This document concerns a DUF2240 family protein from Candidatus Methanollivieraceae, a protein of unknown function whose sequence here may be only one domain. A 70-residue minibinder of three helices is docked against it. Every structure and every binding effect described below is a computed prediction, and any of them could be mistaken.

Target sequence: MDELKKIIAKVFLRKRRQITRSEFIFALSYDLRWFSKKEAEKIFEVSVRENLLEDKEGVLRTKFDFYRVDLPHDFKPEPDFDFKSKSKEEKSLDVILKRIMKEKKIDEKEAMAEINKTQEDFQGLISMEVSALLVARDMGVDIDDVLERYHKELVEKRLKSI

Starting binder sequence: PSEEEEYEEALRKFRKALRKAKAYVESGSISRKEYLVRMFQIMDMVPYLEPSLTEQELKDVEEVIEESEN

Computed backbone of the complex, before any changes:
């Protein structure tokens, strides 16, 4: 996740704020020479899937402030950069977990145990994030801001899949 | 419990969540917080339970989701 944000930021800092898909792929493969064309296409797909890029009618925008990314002048992606999205959005689960730990004064293992138990209670059919939201709700932990943010993300994903 | 019993339990929990989410849509009888949590639960479970859902239940799911977008 953090490395992917740096890759995107490097492209957008070199280009205008609004670029096309072709320009993004060209930047990664030809301009920067970091990736093959095929790899750059995969990075684009992962970036949209992970809600880091928005593709509106052929124009790309970042879903984060790329000027705020800590981008070393000599940054290069790792040679074996894994293009699969293995980074969950750390924001939702990590935020919920830390709030449960703080408000209920339990450690991470205890909080995760409750989250895992809840996921098992739903036969593994709900996500870890939704399980965490259910646990926080049951414990009376304040998660209103997280709920609204998660909702906004889901609505945006649903609209894009049309 | 058998796979069939686990599936039936999941259906029962799904239907409870759908009923609670519909209460918000129909009357505002539950908080928005409770409604959103139940909607997210429903959205996660639907792909696995859809073959067992009635046409009315599928319409109810769509209604719950559409209301959240307003």
């Amino acid at each position: 996740m953090d490395e992917l944000k740096k890759i995107i930021a490097k492209v957008f800092l070199r280009k205008r704020r609004q670029i096309t898909r072709s320009e993004f792929i060209f930047a990664l493969s030809y301009d920067l020479r970091w990736f093959s064309k095929k790899e750059a296409e995969k990075i684009f797909e992962v970036s949209v899937r992970e809600n880091l890029l928005e593709d509106k009618e052929g124009v790309l925008r970042t879903k984060f402030d790329f000027y705020r990314v800590d981008l070393p002048h000599d940054f290069k992606p790792e040679p074996d950069f894994d293009f699969k999205s293995k980074s969950k959005e750390e924001k939702s689960l990590d935020v919920i977990l830390k709030r449960i730990m703080k408000e209920k004064k339990i450690d991470e293992k205890e909080a995760m145990a409750e989250i895992n138990k809840t996921q098992e209670d739903f036969q593994g059919l709900i996500s870890m994030e939704v399980s965490a939201l259910l646990v926080a709700r049951d414990m009376g932990v304040d998660i209103d801001d997280v709920l609204e943010r998660y909702h906004k993300e889901l609505v945006e994903k649903r609209l894009k899949s049309i | 419990p058998s796979e069939e019993e686990e599936y039936e339990e999941a259906l029962r929990k799904f239907r409870k969540a759908l009923r609670k989410a519909k209460a918000y849509v129909e009357s505002g009888s539950i908080s928005r917080k409770e409604y959103l949590v139940r909607m997210f639960q429903i959205m996660d479970m639907v792909p696995y339970l859809e073959p067992s859902l009635t046409e009315q239940e599928l319409k109810d799911v769509e209604e719950v989701i559409e209301e959240s977008e307003n």

The target's site is built mostly from helices, with a loop at one edge. Its greasy surface includes Val130, Leu133, Leu134, Leu147 and Leu154 on helices, and Leu125 and Ile126 in the loop, with Phe122 close by. Charged residues lie around and between them: Asp121, Asp144 and Glu148 are acidic, Arg137 and Arg158 basic. The binder's helix 2 makes most of the contacts, with Phe40 in the middle, while helices 1 and 3 add contacts at the sides.

Lys33 of the binder, on helix 2, forms a salt bridge with the target's Asp144 and lies against its Leu147. What happens if Lys33Ser replaces this long, charged chain with a short polar one? The variant is predicted to bind better, and it becomes the parent sequence. Ser33 trades the salt bridge for a hydrogen bond to Asp144, and the neighboring Val37 now touches Leu133 instead of Leu147. The contacts don't clearly explain the gain; perhaps the smaller side chain is simply easier to fit here.

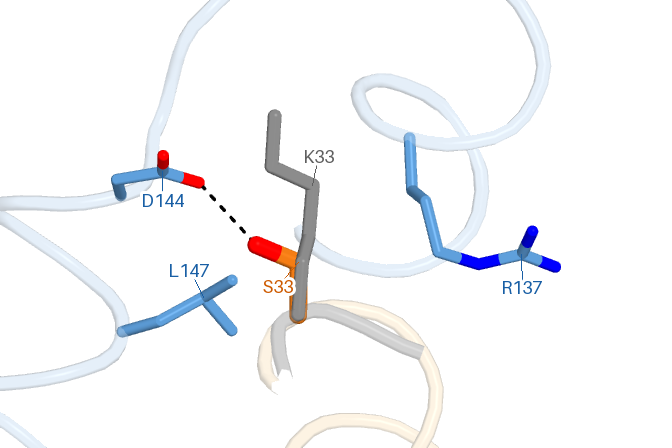
Close-up of Lys33Ser near the target's Arg137, Asp144 and Leu147, with the old side chain in gray, the new one in orange and the target's residues in blue. These views use one predicted model apiece and draw its polar contacts as dashes; the text follows the consensus of the predictions, so the two can differ.

Val37, on helix 2, rests on the target's Leu133, Leu134 and Arg137. Ser68, on helix 3, contacts His151 through hydrogen bonds from both its backbone and its side chain. How does the pair Val37Asp + Ser68Thr fare? It scores far below the parent sequence, which stays in place. Asp37 gains a salt bridge with Arg137 but no longer touches the two leucines, and Thr68 keeps only the backbone hydrogen bond. A charge facing greasy leucines is a likely cause, though the two mutations are not separated.

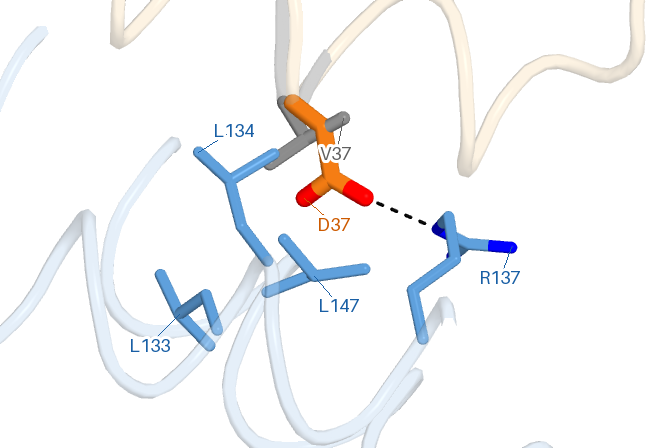
Close-up of Val37Asp by the target's Leu133, Leu134, Arg137 and Leu147, with the old binder laid onto the new pose.

Now take Glu6Lys + Val37Leu. Glu6, on helix 1, lies against the target's Gln123, and Val37 has the contacts just described. Does reversing a charge at one position and enlarging a greasy side chain at the other help? The predicted effect is positive, and both mutations are carried forward. Lys6 still touches Gln123, while Leu37 keeps Val37's contacts and adds Leu147. The larger greasy side chain probably covers more of the surface, but the share owed to each mutation is unknown.

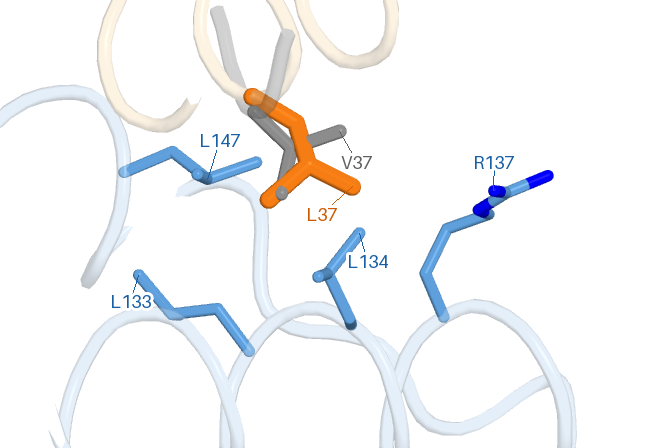
Close-up of Val37Leu with the target's Leu133, Leu134, Arg137 and Leu147.

Tyr48, near the end of helix 2, packs against the target's Leu125. Can a greasy side chain without a ring do the same job, as in Tyr48Leu? The variant is predicted to bind worse, so the parent sequence is kept. Leu48 still touches Leu125, so the contact alone doesn't account for the loss. One inference is that the broad aromatic ring covers the loop better.

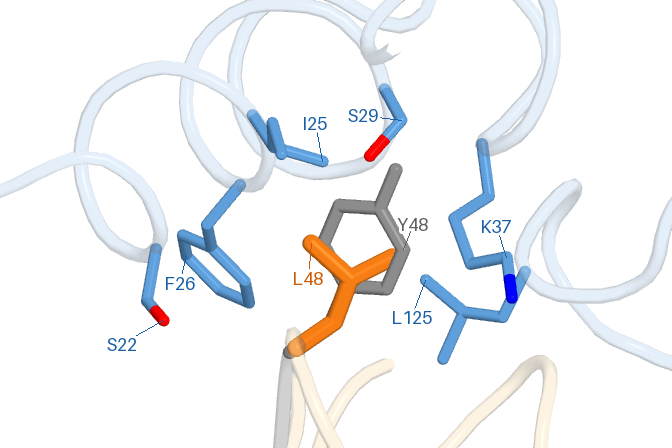
Close-up of Tyr48Leu with the target's Ser22, Ile25, Phe26, Ser29, Lys37 and Leu125, the old binder laid onto the new pose.

Met45, also on helix 2, sits over the target's Phe122, Leu125 and Ile126. What does Met45His do there? It scores below the parent sequence and is not kept. His45 holds on to Phe122 and Leu125 but loses Ile126, and the binder's Leu49 also loses its contact with Leu125. Histidine is more polar than methionine, which probably suits this greasy patch less well.

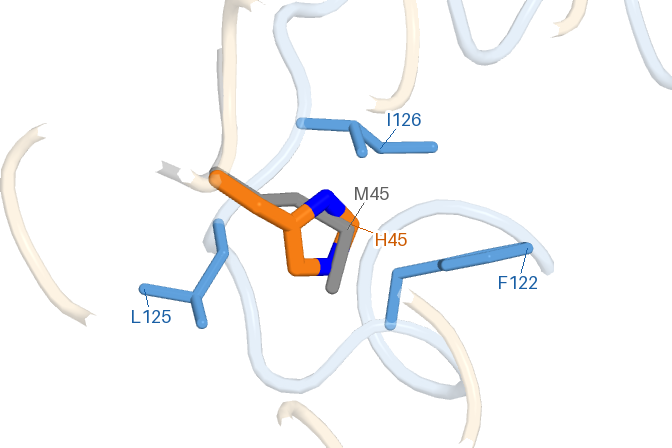
Close-up of Met45His with the target's Phe122, Leu125 and Ile126.

Arg32, on helix 2, packs against the target's Glu148 and forms a salt bridge with it. If Arg32Tyr removes that charge, how much changes? Very little: the mutation is predicted to be harmless, and the parent sequence stands. Tyr32 makes only slight contact with Glu148 and His151. The salt bridge may therefore contribute little, perhaps because other contacts carry most of the binding.

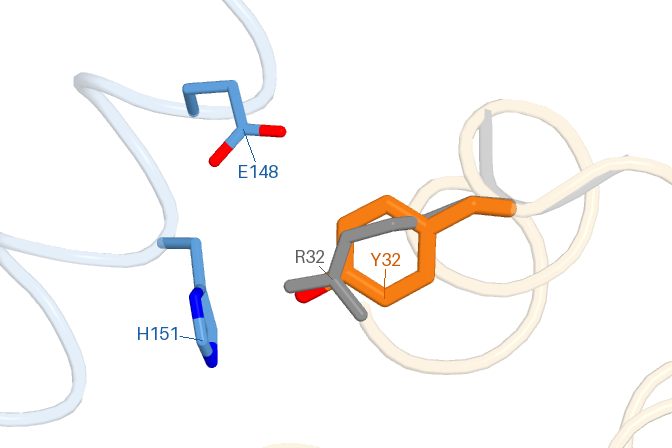
Close-up of Arg32Tyr with the target's Glu148 and His151, the old binder laid onto the new pose.

Tyr48 returns in a double variant, Tyr48Phe + Glu69Asp. Tyr48 touches Leu125 as before; Glu69, on helix 3, packs on the target's Val155 and forms a salt bridge with Arg158. Do a lost hydroxyl and a shortened acid matter? The variant scores level with the parent sequence, which is retained. Phe48 still packs on Leu125, while Asp69 only grazes His151 and Val155. Phenylalanine keeps the ring that leucine lacks, which may be why it is tolerated, although a small effect at one position could hide one at the other.

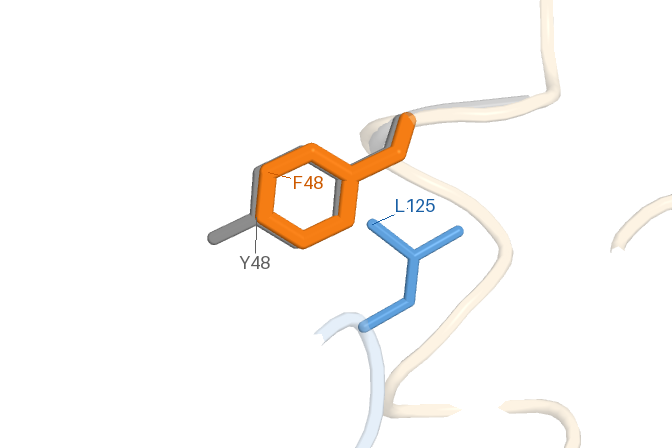
Close-up of Tyr48Phe with the target's Leu125.

Arg38, on helix 2, makes no favorable contact; its positive charge lies close to that of the target's Arg137. What follows from Arg38Tyr? The variant is predicted to bind better and becomes the new parent sequence. Tyr38 has no lasting contact with the target, so the benefit doesn't come from a new interaction. Relief from the repulsion between two like charges is the likely reason.

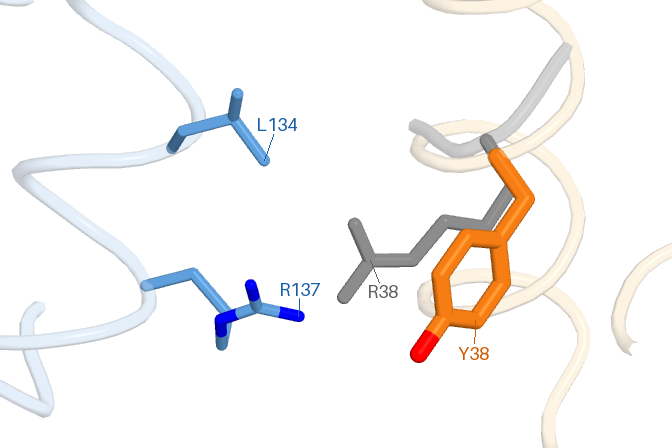
Close-up of Arg38Tyr with the target's Leu134 and Arg137.

Leu49, at the end of helix 2, packs against the target's Leu125. Is another greasy side chain, introduced by Leu49Met, an adequate substitute? It appears so: the mutation is predicted to be harmless, with no gain to carry forward. Met49 meets Leu125 only lightly, and the side-chain hydrogen bond from the binder's Ser68 to His151 disappears. Methionine's similar greasy character probably explains the tolerance.

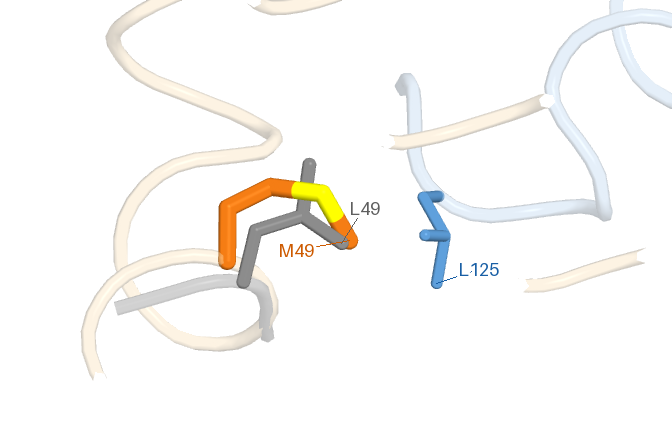
Close-up of Leu49Met with the target's Leu125.

Phe40 sits at the center of helix 2's contacts, against the target's Val130, Leu133, Leu147, Tyr150, His151 and Leu154. Can the smaller, polar side chain of Phe40Asn hold that place? The predicted effect is negative, and the parent sequence remains. Asn40 gains a hydrogen bond to His151 but keeps only Val130 and Leu154 from the greasy set. Elsewhere, the binder's Glu62 gains a salt bridge with Arg158 as Glu69 loses its own. The new polar contacts seem not to repay the loss of a large aromatic ring.

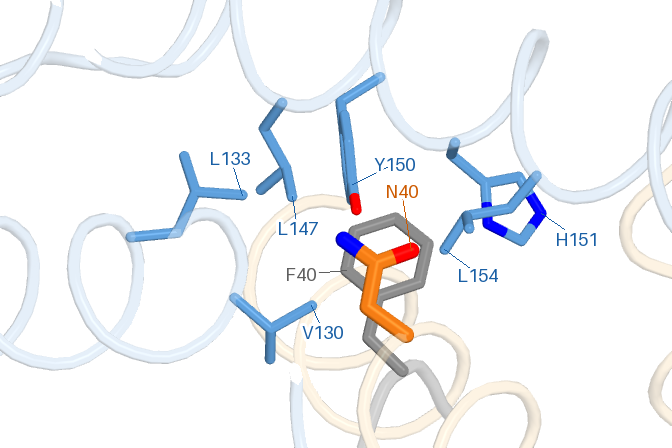
Close-up of Phe40Asn with the target's Val130, Leu133, Leu147, Tyr150, His151 and Leu154.

Gln56, on helix 3, has no lasting contact with the target. Does adding a negative charge there, through Gln56Glu, have any effect? The variant scores about the same as the parent sequence and is not adopted. Glu56 makes no lasting contact either, which fits a position away from the interface.

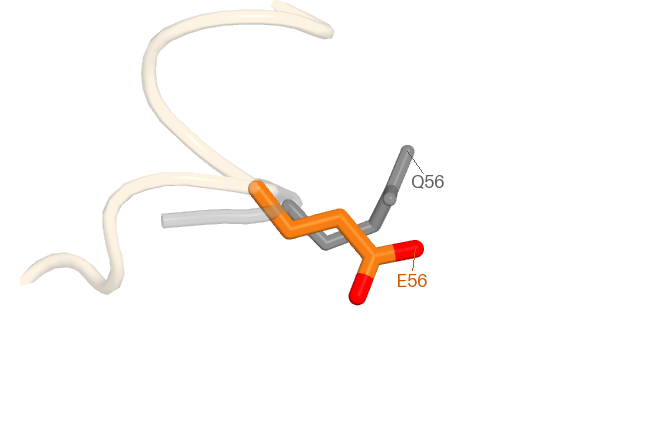
Close-up of Gln56Glu, where no target residue is close enough to be drawn.

Gln41, on helix 2, lies against the target's Phe122 and Leu134, and Leu49 against Leu125. What does Gln41Ile + Leu49Met bring, with one side chain becoming greasy and the other staying so? No clear change is predicted, and the parent sequence holds its place. Ile41 touches the same two residues as Gln41, Met49 again touches Leu125 only lightly, and the binder's Met43 loses Leu154. Since Leu49Met alone is also neutral, Gln41Ile probably adds little in either direction.

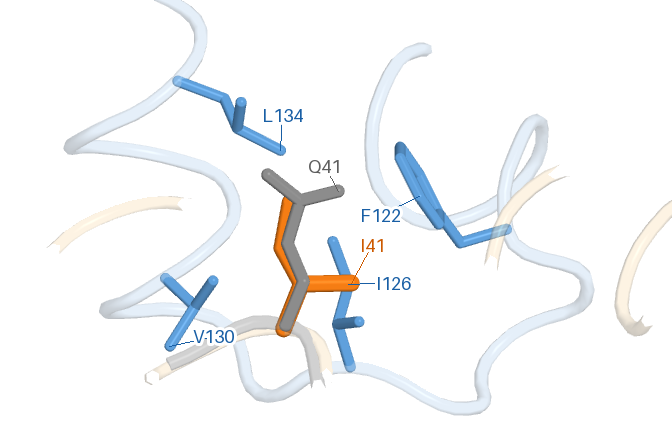
Close-up of Gln41Ile with the target's Phe122, Ile126, Val130 and Leu134.

Arg32Tyr can be asked about again, because the parent sequence now carries Tyr38. Arg32 still packs on Glu148 and forms its salt bridge. Does the changed background alter the answer? It does not: the mutation is again predicted to be harmless, and Arg32 stays. As before, Tyr32 makes only loose contact with Glu148 and His151, which strengthens the inference that this salt bridge is not essential.

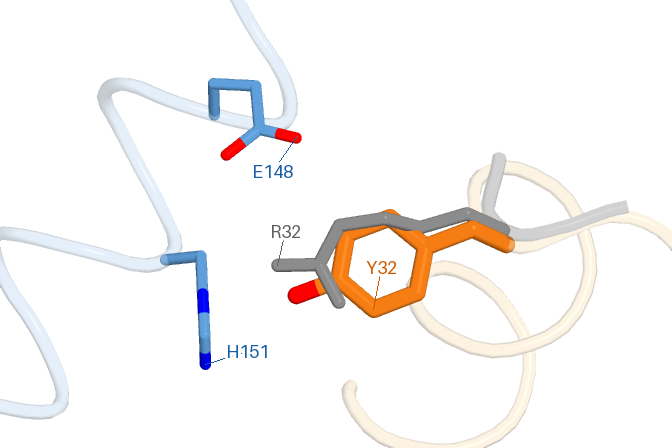
Close-up of Arg32Tyr, in the background with Tyr38, with the target's Glu148 and His151.

Next come two conservative swaps together, Lys6Arg + Ile65Val. Lys6 packs on the target's Gln123, and Ile65, on helix 3, lightly touches Arg158. Is either side chain improved upon? The variant scores level with the parent sequence, which is unchanged. Arg6 gains a salt bridge with Glu120 and a hydrogen bond to Gln123, and Val65 packs on Arg158. Why these added contacts bring no benefit is not clear from the structure.

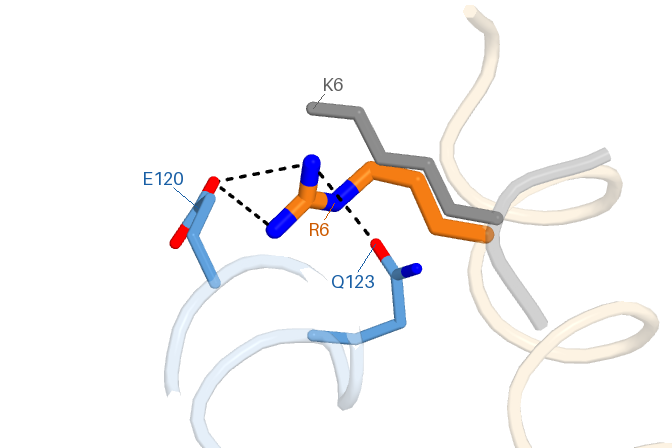
Close-up of Lys6Arg, from the variant that also carries Ile65Val, with the target's Glu120 and Gln123.

What of Lys6Arg by itself, starting from the same contact with Gln123? The predicted effect is again close to nil, and Lys6 remains. Arg6 makes the same salt bridge with Glu120 and hydrogen bond to Gln123. The earlier result was therefore probably not a gain at position 6 cancelled by Ile65Val. Both side chains carry a positive charge, which may be why they are interchangeable here.

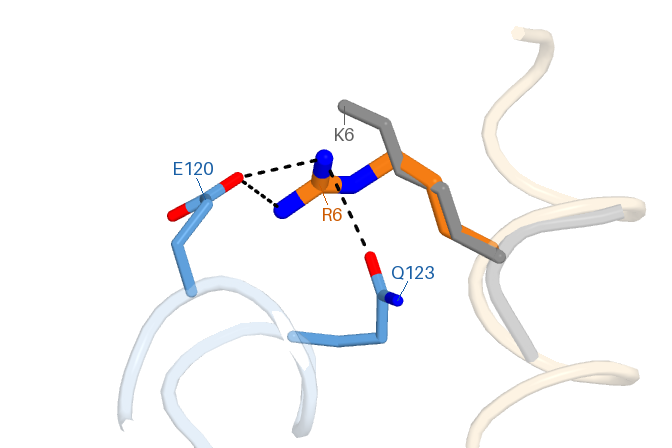
Close-up of Lys6Arg alone with the target's Glu120 and Gln123.

Glu69 forms a salt bridge with the target's Arg158. What if Glu69Arg puts a positive charge there instead? Perhaps surprisingly, the mutation is predicted to be harmless, though the parent sequence is kept. Arg69 sits near Arg158, a pairing of like charges, but it also packs on Val155. That greasy contact may offset the repulsion.

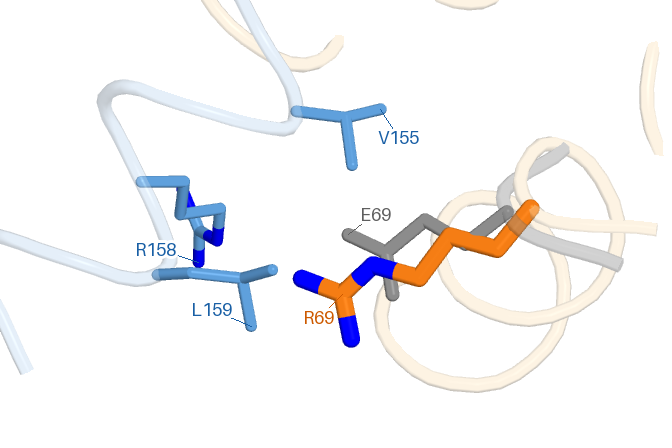
Close-up of Glu69Arg with the target's Val155, Arg158 and Leu159, the old binder laid onto the new pose.

Consider Lys13Arg + Glu34Leu. Lys13, on helix 1, packs on the target's Asp121 and Phe122, and Glu34, on helix 2, forms a salt bridge with Arg137. Can the interface absorb both changes? The pair is predicted to bind far worse, and the parent sequence stays. The whole binder shifts: Arg13 moves to Gln123, Leu34 packs on Arg137 and Leu147, and Phe40 loses Val130 and Leu133. Losing the acid opposite Arg137 may contribute, but the two mutations cannot be told apart.

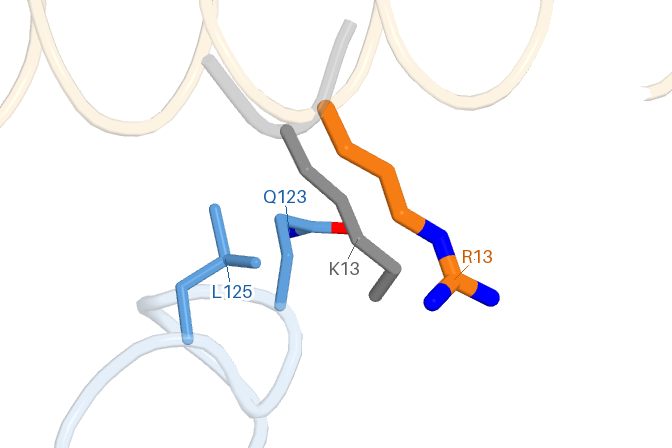
Close-up of Lys13Arg with the target's Gln123 and Leu125, the old binder laid onto the new pose.

Leu36, on helix 2, packs against the target's Leu147 and His151. How does a polar side chain of similar size, from Leu36Asn, behave there? The variant scores below the parent sequence and is set aside. Asn36 barely meets the same two residues, and the binder's Arg32 loses its contacts with Glu148. A polar group is probably a poor match for Leu147.

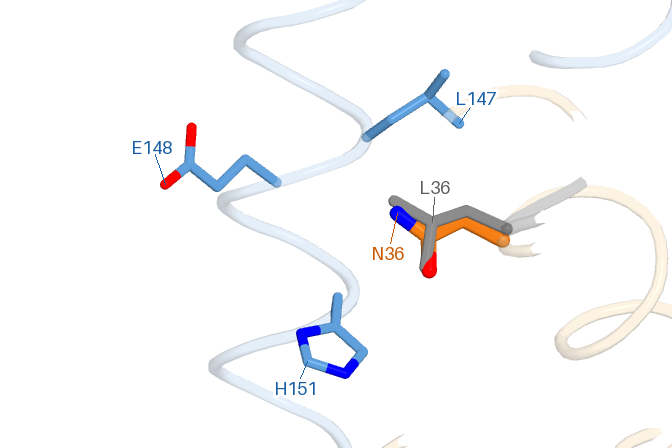
Close-up of Leu36Asn with the target's Leu147, Glu148 and His151.

Leu49, which packs on the target's Leu125, tolerates methionine. Does it also tolerate the charge brought by Leu49Glu? Here the variant is predicted to be far worse, and the parent sequence is unchanged. The model no longer places the binder reliably, so there are no new contacts to interpret. A negative charge where a greasy side chain met Leu125 is the likely problem.

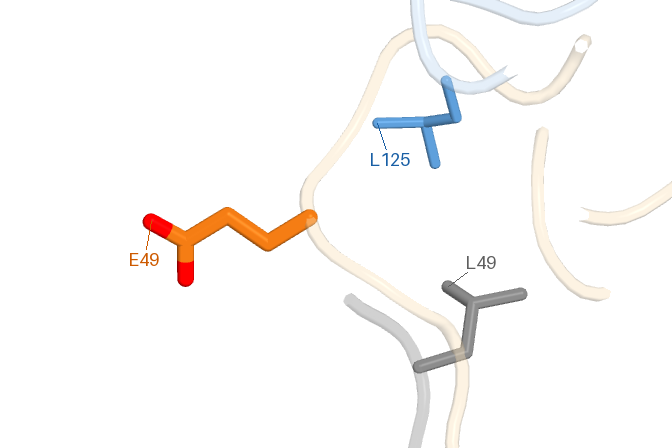
Close-up of Leu49Glu near the target's Leu125, with the variant laid onto the earlier design's pose.

The best design overall is thus the parent sequence carrying Glu6Lys, Lys33Ser, Val37Leu and Arg38Tyr. It is predicted to bind far better than the starting binder.

Final binder sequence: PSEEEKYEEALRKFRKALRKAKAYVESGSISRSEYLLYMFQIMDMVPYLEPSLTEQELKDVEEVIEESEN

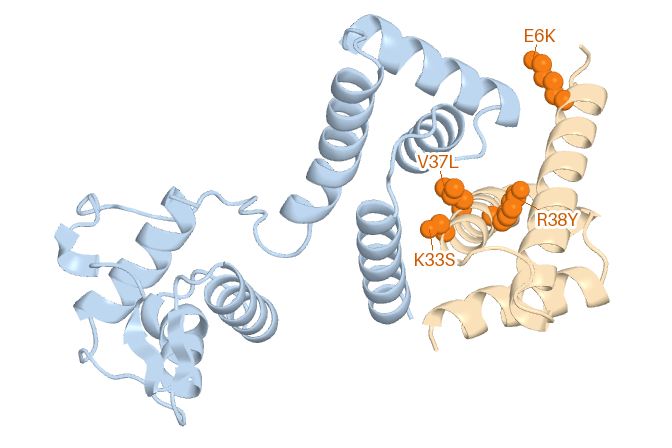
The whole final complex, with the target in pale blue, the binder in pale orange and the side chains that differ from the start shown as orange spheres.

What, then, does this target want from a binder? The predictions favor a greasy face on helix 2. Position 40 needs a large aromatic side chain over Val130, Leu133, Leu147 and Leu154, and position 36 a greasy one. Leucine looks good at position 37, although it arrived alongside Glu6Lys. Against the target's loop, position 45 favors methionine over histidine, position 48 an aromatic ring, and position 49 leucine or methionine.

Around that face, charge needs care. A short polar serine is favored over lysine at position 33, opposite Asp144, and an uncharged tyrosine over arginine at position 38, near Arg137. Glu34 is best left facing Arg137, with the caution that it was changed only together with Lys13. Positions 6, 32, 41, 56, 65 and 69 tolerate the substitutions examined, so they offer freedom more than binding strength. Above all, the predictions advise against acidic side chains facing the greasy surface: glutamate at position 49 is strongly disfavored, and aspartate at position 37 probably is too, though it was seen only with Ser68Thr.